The target is the DUF4406 domain-containing protein from Flavobacterium.

Target sequence: MNKTIYIAGKVTGLPAEPTALKFKEAQDELEAKGFDVINPIELINNPKEDWDVAMNKCLEALEYCDAIFMLPCYTDSKGAMIEHRTATKLGIQIYYELETII

Starting minibinder sequence: SRESLSDMEPSIPKRQRHIEELDDPEGRERFRRRLDDLYEAAKRAQARGDEEEVQRLIEEIKRLIREFISFAIRLRAAQRAAGGGGAAAAQ

Structure prediction before any mutation:
Amino acid sequence: MNKTIYIAGKVTGLPAEPTALKFKEAQDELEAKGFDVINPIELINNPKEDWDVAMNKCLEALEYCDAIFMLPCYTDSKGAMIEHRTATKLGIQIYYELETII
Amino acid sequence: SRESLSDMEPSIPKRQRHIEELDDPEGRERFRRRLDDLYEAAKRAQARGDEEEVQRLIEEIKRLIREFISFAIRLRAAQRAAGGGGAAAAQ
Repeated sequence: MNKTIYIAGKVTGLPAEPTALKFKEAQDELEAKGFDVINPIELINNPKEDWDVAMNKCLEALEYCDAIFMLPCYTDSKGAMIEHRTATKLGIQIYYELETII
Repeated sequence: SRESLSDMEPSIPKRQRHIEELDDPEGRERFRRRLDDLYEAAKRAQARGDEEEVQRLIEEIKRLIREFISFAIRLRAAQRAAGGGGAAAAQ
């Protein structure tokens, strides 16, 4: 139960509030299960930050995590696909459904 | 179900190593002290059977680790912006 889980999903090009709510809802469910969570929207906390700078911060955060959870929209996100590939390369566990996370 | 301190214990050395790798002496000392204080307090609460305090302290440790990760990432980004321009100086 000491896993730190990174949440990945589409952010760019979506309305900010509904998107933040999706990430927050996933975070709340994971935290209720006893996991630590890194939410990239909270991590960056600067909507004007340059995309490449924000992406680098997120990839570095992923190095501190034990697993990554992919929100269903991730296939439509260049950033989330990069995080998915990076997780594979680092040997970080990848989850697609909250129910499978142990 | 409630987490136990023993569930968290295996991750503590990992987080201590992350803190010691931080390239910022003041941040290293600050996060080291805070983690040590919270973990020792959690062990004392466990020893006296104060399960509610143990849970509260586990939550505080989790918040501290998120704070540390955010700090470390922002520090590394700032250091790269300041120092990573060595090749860009050939502009």

All structures here are computed models, and the binding outcomes are predictions drawn from them, not measurements.

Trial 1 makes E3F+K62S, and the predicted interaction with the target is about the same as in the starting design, which remains the baseline. The binder's Glu3 only grazes the target's Met1 and Gly34, whereas Phe3 rests against Met1. In the binder's third helix, Lys62 hydrogen-bonds to the backbone of target Gly34 and lies against Asp36, but the short Ser62 hardly reaches Asp36. A gain may be cancelling a loss, or neither edit may matter much.

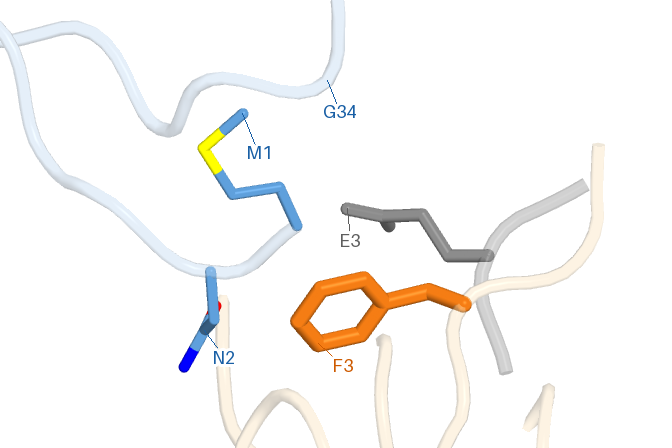
E3F beside target Met1, Asn2 and Gly34, with the old side chain in gray, the new one in orange and target residues in blue. Each close-up shows one of several predicted models, with close polar atoms joined by dashes; some don't hold up in repeat predictions, and the text doesn't count them.

In trial 2, the prediction is that E3V would make binding stronger. Valine at this binder loop position settles against the target's Asn2 and Gly34, where glutamate had only glancing contact. A compact, uncharged side chain probably fits more easily against these target loops than a flexible carboxylate that prefers water. E3V is carried forward into the baseline.

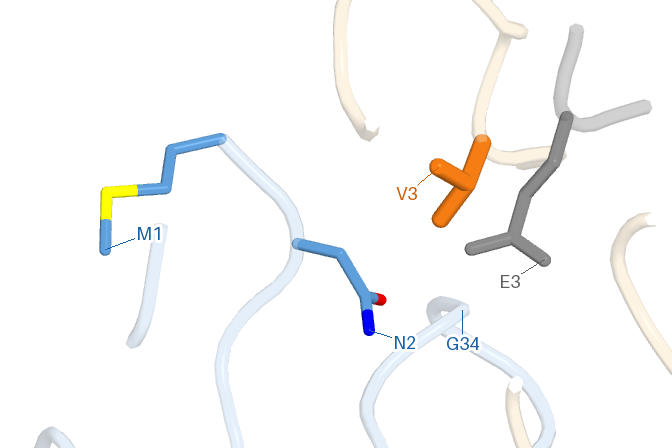
E3V with target residues Met1, Asn2 and Gly34.

With D7E, in trial 3, the design likely ranks alongside the baseline as a binder. Asp7, in the binder's first helix, forms a backbone-to-backbone hydrogen bond with target Asn2, and Glu7 keeps both that bond and the negative charge. Elsewhere, the backbone bond between binder Ser1 and target Ala32 disappears at no evident cost. The edit is not kept.

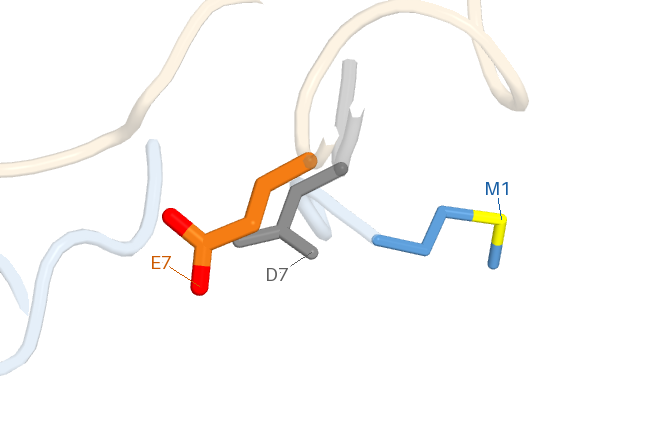
D7E with target residue Met1.

With H18N+I73Y, in trial 4, the binder is expected to bind far less tightly. In the baseline, His18 of the first helix leans on target Tyr64, while Ile73 of the third sits against target Leu43, Lys57 and Ala61. The variant cannot be placed reliably on the target, so its contacts are unknown. Asparagine gives up a ring and tyrosine adds considerable bulk, and either could be responsible.

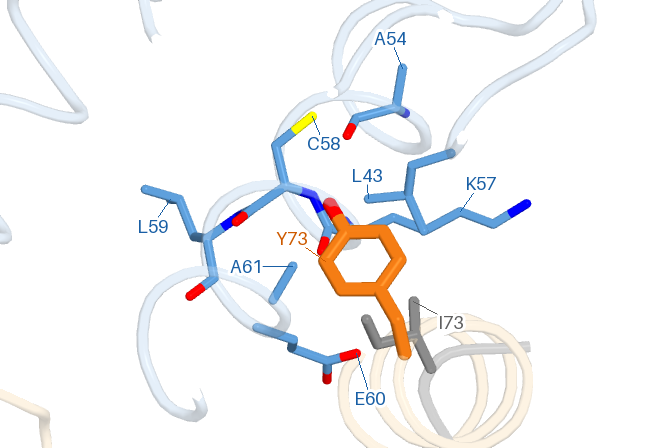
I73Y, overlaid on the earlier design's pose, with target Leu43, Lys57, Glu60, Ala61 and their neighbors.

In trial 5, I73G greatly weakens predicted binding. Glycine removes the whole side chain that met the target's Leu43, Lys57 and Ala61, and no dependable arrangement of the complex emerges. This patch probably needs some nonpolar cover. Glycine also makes a backbone more flexible, which could loosen the binder's third helix.

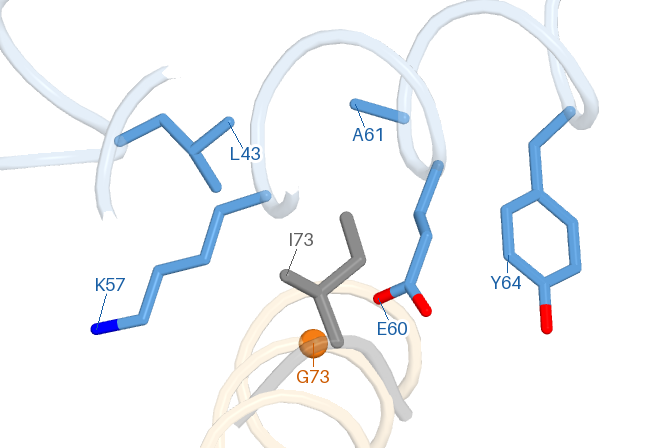
I73G, overlaid on the earlier design's pose, with target Leu43, Lys57, Glu60, Ala61 and Tyr64.

Once R15Q is made in trial 6, the modelled interaction is severely undermined. Arg15, in the binder's first helix, hydrogen-bonds to target Thr4 and to the backbone of target Tyr64. With glutamine, the binder's placement becomes uncertain. Glutamine can also donate hydrogen bonds, but it is shorter and neutral, so it may be unable to span these partners as arginine does.

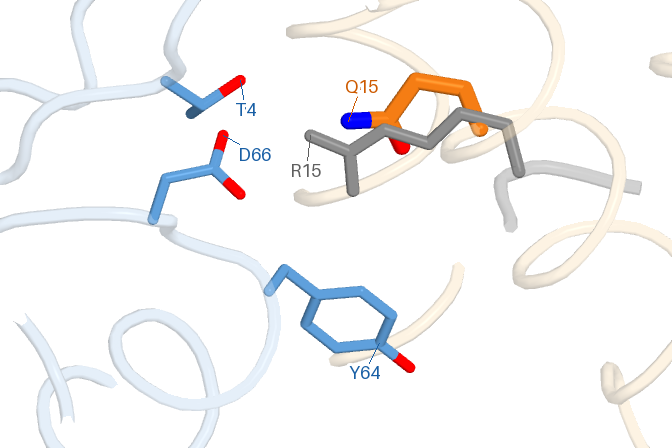
R15Q with target residues Thr4, Tyr64 and Asp66.

On the prediction for trial 7, I73V+R80V would make binding stronger. The binder's Val73 keeps contact with target Lys57 and Ala61 and exchanges Leu43 for Glu60. Binder Arg80 had a salt bridge to Glu60, while Val80 has no lasting contact with the target. Elsewhere, binder Arg66 now lies against target Asp36 and forms a salt bridge with it, binder Ile69 gains target Ala61, and binder Ser1 loses its backbone bond to target Ala32.

A smaller side chain at position 73 may let the third helix seat better, although neither edit is tested alone and so neither can take the credit. Both join E3V in the baseline.

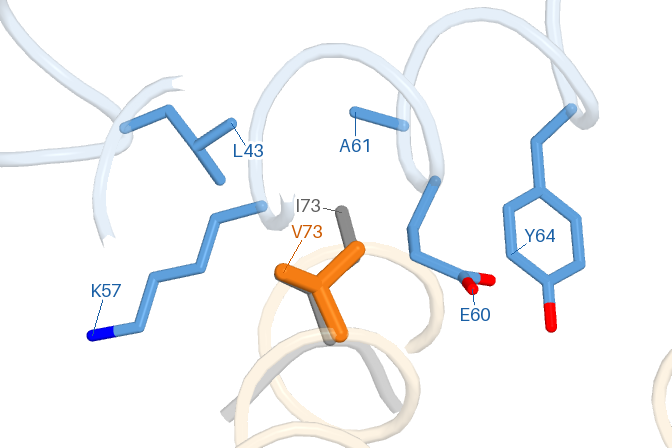
I73V with target residues Leu43, Lys57, Glu60, Ala61 and Tyr64.

With M8T, in trial 8, the design likely ranks far below the baseline as a binder. Met8, in the first helix, only brushes target Asn2, yet the threonine variant has no well-defined position on the target. The contacts do not explain so large a loss. One possibility is that threonine, which branches close to the backbone, supports this helix less well than methionine.

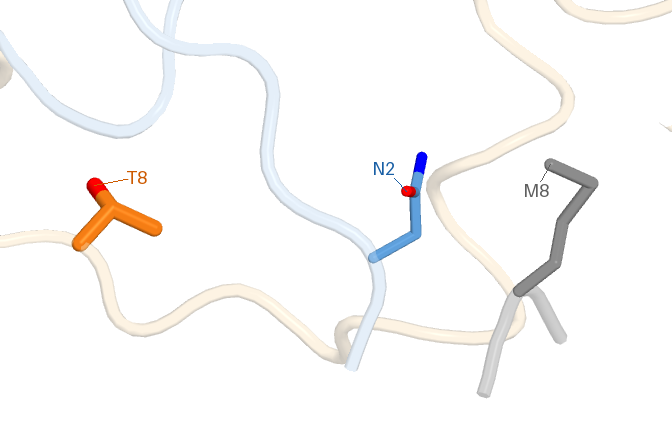
M8T, overlaid on the earlier design's pose, with target Asn2.

With V3L+I69F, in trial 9, the binder is expected to bind much less tightly. Its Val3 fits against target Asn2 and Gly34, and its Ile69, in the third helix, nestles among target Ile38, Ala61 and Tyr64. Both replacements are still hydrophobic but larger, and the model finds no convincing way to dock the variant. Phenylalanine may crowd a patch that suits isoleucine, though leucine could also contribute.

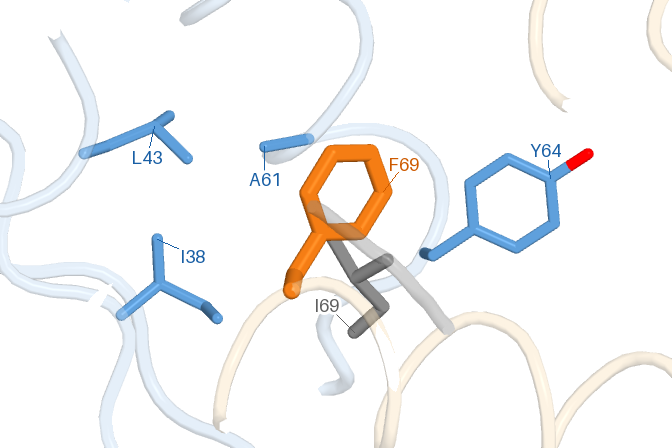
I69F with target residues Ile38, Leu43, Ala61 and Tyr64.

In trial 10, K14R+I69Q sharply weakens predicted binding. Lys14, in the binder's first helix, forms a salt bridge with target Asp66, which arginine could in principle keep. Glutamine at binder position 69 would bring a polar amide to the largely nonpolar surface of target Ile38, Ala61 and Tyr64. That makes I69Q the likelier cause, but the edits are not separated and the variant's geometry is too uncertain to check.

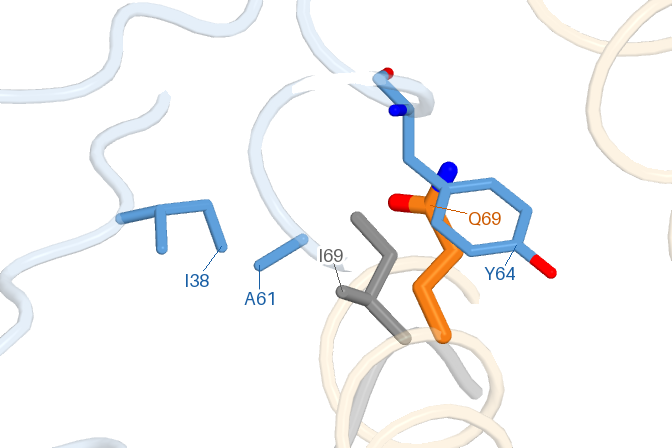
I69Q, overlaid on the earlier design's pose, with target Ile38, Ala61 and Tyr64.

Once R15F+H18Y is made in trial 11, the computed interaction is undermined. The binder's Phe15 only skims target Thr4 and Tyr64, and its side chain cannot supply arginine's hydrogen bonds. Binder Tyr18 rests on Tyr64 as histidine did, and binder Met8 gains firmer contact with target Asn2. The missing hydrogen bonds are the most plausible cost. The drop is milder than with R15Q, but the paired edits leave the reason open.

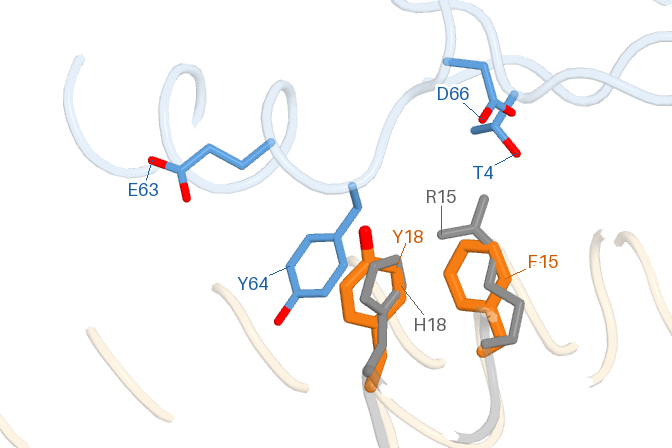
R15F+H18Y with target residues Thr4, Glu63, Tyr64 and Asp66.

The prediction in trial 12 is that D7S would make binding far weaker. The binder's Asp7 bonds to target Asn2 through its backbone, which serine also has, so that contact does not explain why the variant lacks a reliable placement. Since glutamate is tolerated here, the negative charge may matter, perhaps by stabilizing the beginning of the first helix.

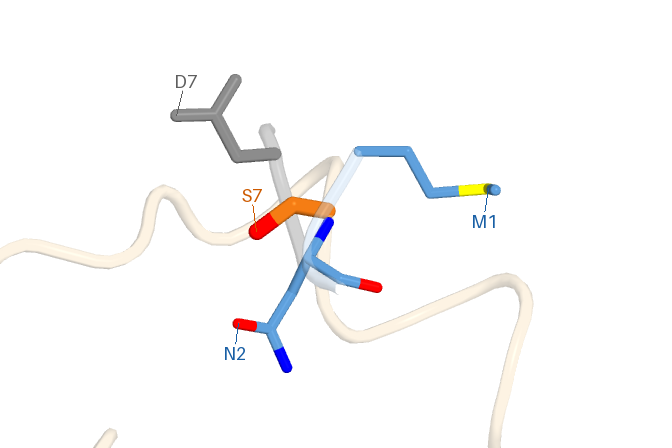
D7S, overlaid on the earlier design's pose, with target Met1 and Asn2.

With H18V, in trial 13, the binder likely ranks far below the baseline. The flat ring of its His18 lies against target Tyr64, and with valine the model cannot settle on a bound arrangement. A short, branched side chain probably lacks the reach and flat face needed to meet that tyrosine, a reading consistent with Tyr18 keeping the contact in trial 11.

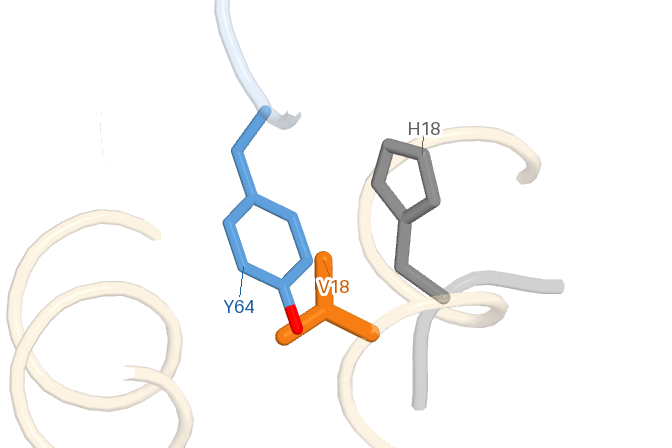
H18V, overlaid on the earlier design's pose, with target Tyr64.

With R15S, in trial 14, the binder is expected to bind far less tightly. Serine is probably much too short to replace arginine's hydrogen bonds to target Thr4 and the Tyr64 backbone, and the complex is poorly defined. Together with R15Q, this suggests that polarity alone is insufficient and that arginine's length and charged tip matter.

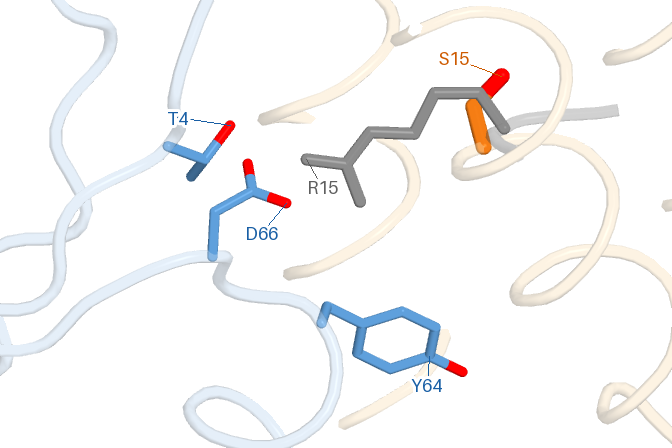
R15S, overlaid on the earlier design's pose, with target Thr4, Tyr64 and Asp66.

In trial 15, D7N+A72I greatly weakens modelled binding. Asparagine removes the charge from binder Asp7, the backbone partner of target Asn2. Isoleucine adds bulk where the small Ala72, in the binder's third helix, already touches target Tyr64. No trustworthy contacts can be read for the variant. Charge loss would agree with D7S, but crowding at Tyr64 is also plausible.

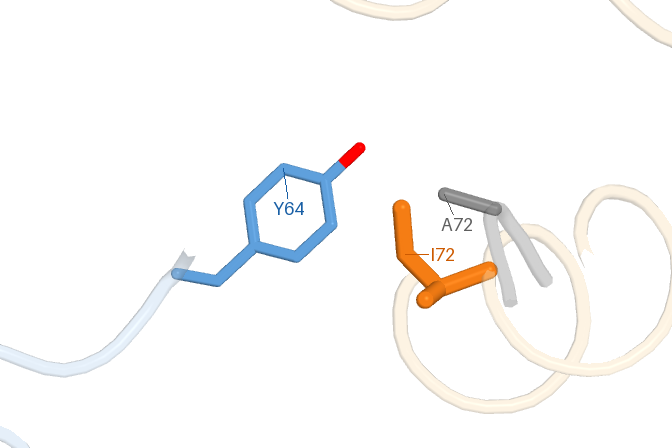
A72I, overlaid on the earlier design's pose, with target Tyr64.

Once R66W+R76Y is made in trial 16, the predicted interaction is badly undermined. In the binder's third helix, Arg66 forms a salt bridge with target Asp36, and Arg76 lies along target Glu60. The edits put neutral, bulky rings in place of flexible, positive side chains beside these acidic residues, and the binder's position becomes unclear. Lost attraction or poor fit at either site could account for the result.

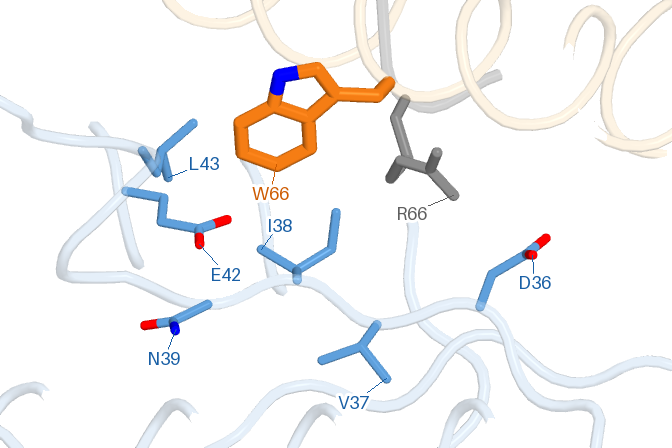
R66W with target residues Asp36, Val37, Ile38, Asn39, Glu42 and Leu43.

On the prediction for trial 17, H18E would make binding far weaker. Glutamate replaces the binder ring that meets target Tyr64 with a carboxylate that is costly to withdraw from water, and no credible docking results. Since nonpolar valine and charged glutamate both fare poorly, the ring itself seems to be the useful feature.

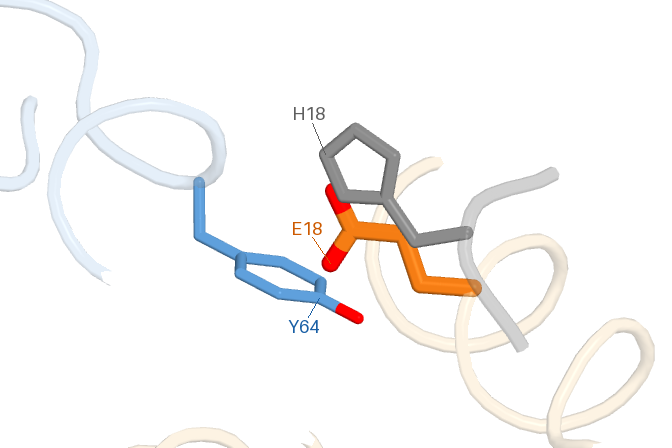
H18E with target residue Tyr64.

With R74D, in trial 18, the design likely ranks above the baseline as a binder. Arg74, in the third helix, hydrogen-bonds to the backbone of target Leu43, whereas Asp74 forms a salt bridge with target Lys57. Reversing the charge gives that lysine a complementary partner and may also relieve repulsion, which apparently outweighs the lost hydrogen bond. R74D is kept.

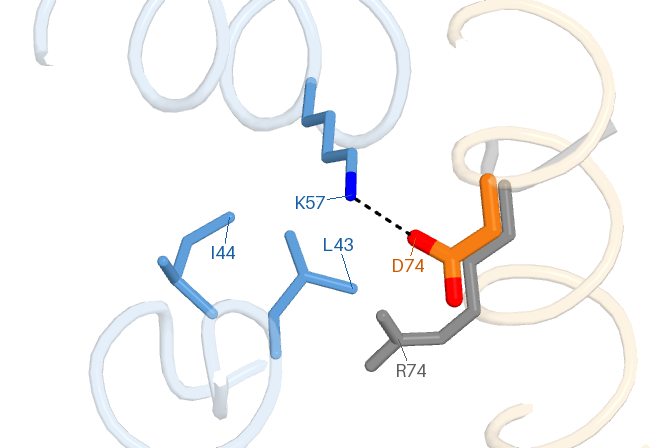
R74D with target residues Leu43, Ile44 and Lys57.

The best design overall carries E3V+I73V+R74D+R80V. It ranks far above the starting design in predicted binding, and its interface is modelled with confidence.

Final sequence: SRVSLSDMEPSIPKRQRHIEELDDPEGRERFRRRLDDLYEAAKRAQARGDEEEVQRLIEEIKRLIREFISFAVDLRAAQVAAGGGGAAAAQ

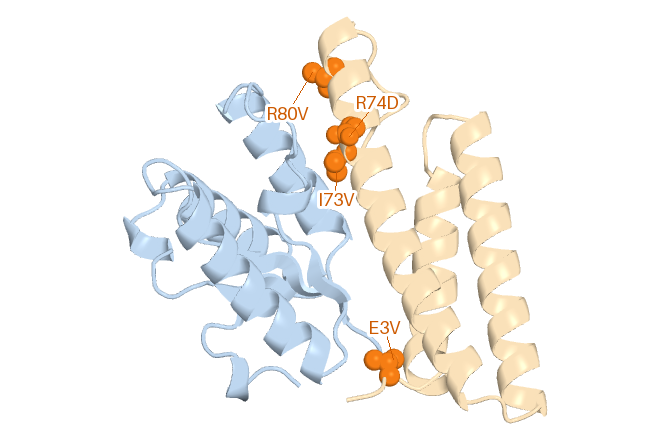
The whole final complex, with the target in pale blue, the binder in pale orange and the side chains that differ from the start as orange spheres.

The predictions favor a binder that surrounds the target's Tyr64 with closely fitted side chains. The binder's His18, Phe68, Ile69 and Ala72 all meet it, and Ile69 extends to target Ile38 and Ala61. Position 18 appears to need a ring, with valine and glutamate both strongly disfavored. Isoleucine at 69 and alanine at 72 are the safest choices, although the evidence against bulkier or more polar replacements comes from paired edits. At position 73, a modest nonpolar side chain such as valine suits the surface of target Lys57, Glu60 and Ala61, while glycine is best avoided and tyrosine is suspect.

Around this center, the predictions favor specific polar partners. Binder Arg15 bonds to target Thr4 and the Tyr64 backbone, and every variant lacking it ranks lower. In the best design, binder Lys14 pairs with target Asp66, binder Arg66 with target Asp36, and binder Asp74 with target Lys57, though only the last is tested by a single edit. Not every salt bridge is needed, since the best design does without that of Arg80.

Near the target's N-terminus, the predictions favor a compact valine at binder position 3, an acidic residue at 7 and methionine over threonine at 8. The last two positions show that a side chain with little direct contact can still be costly to replace.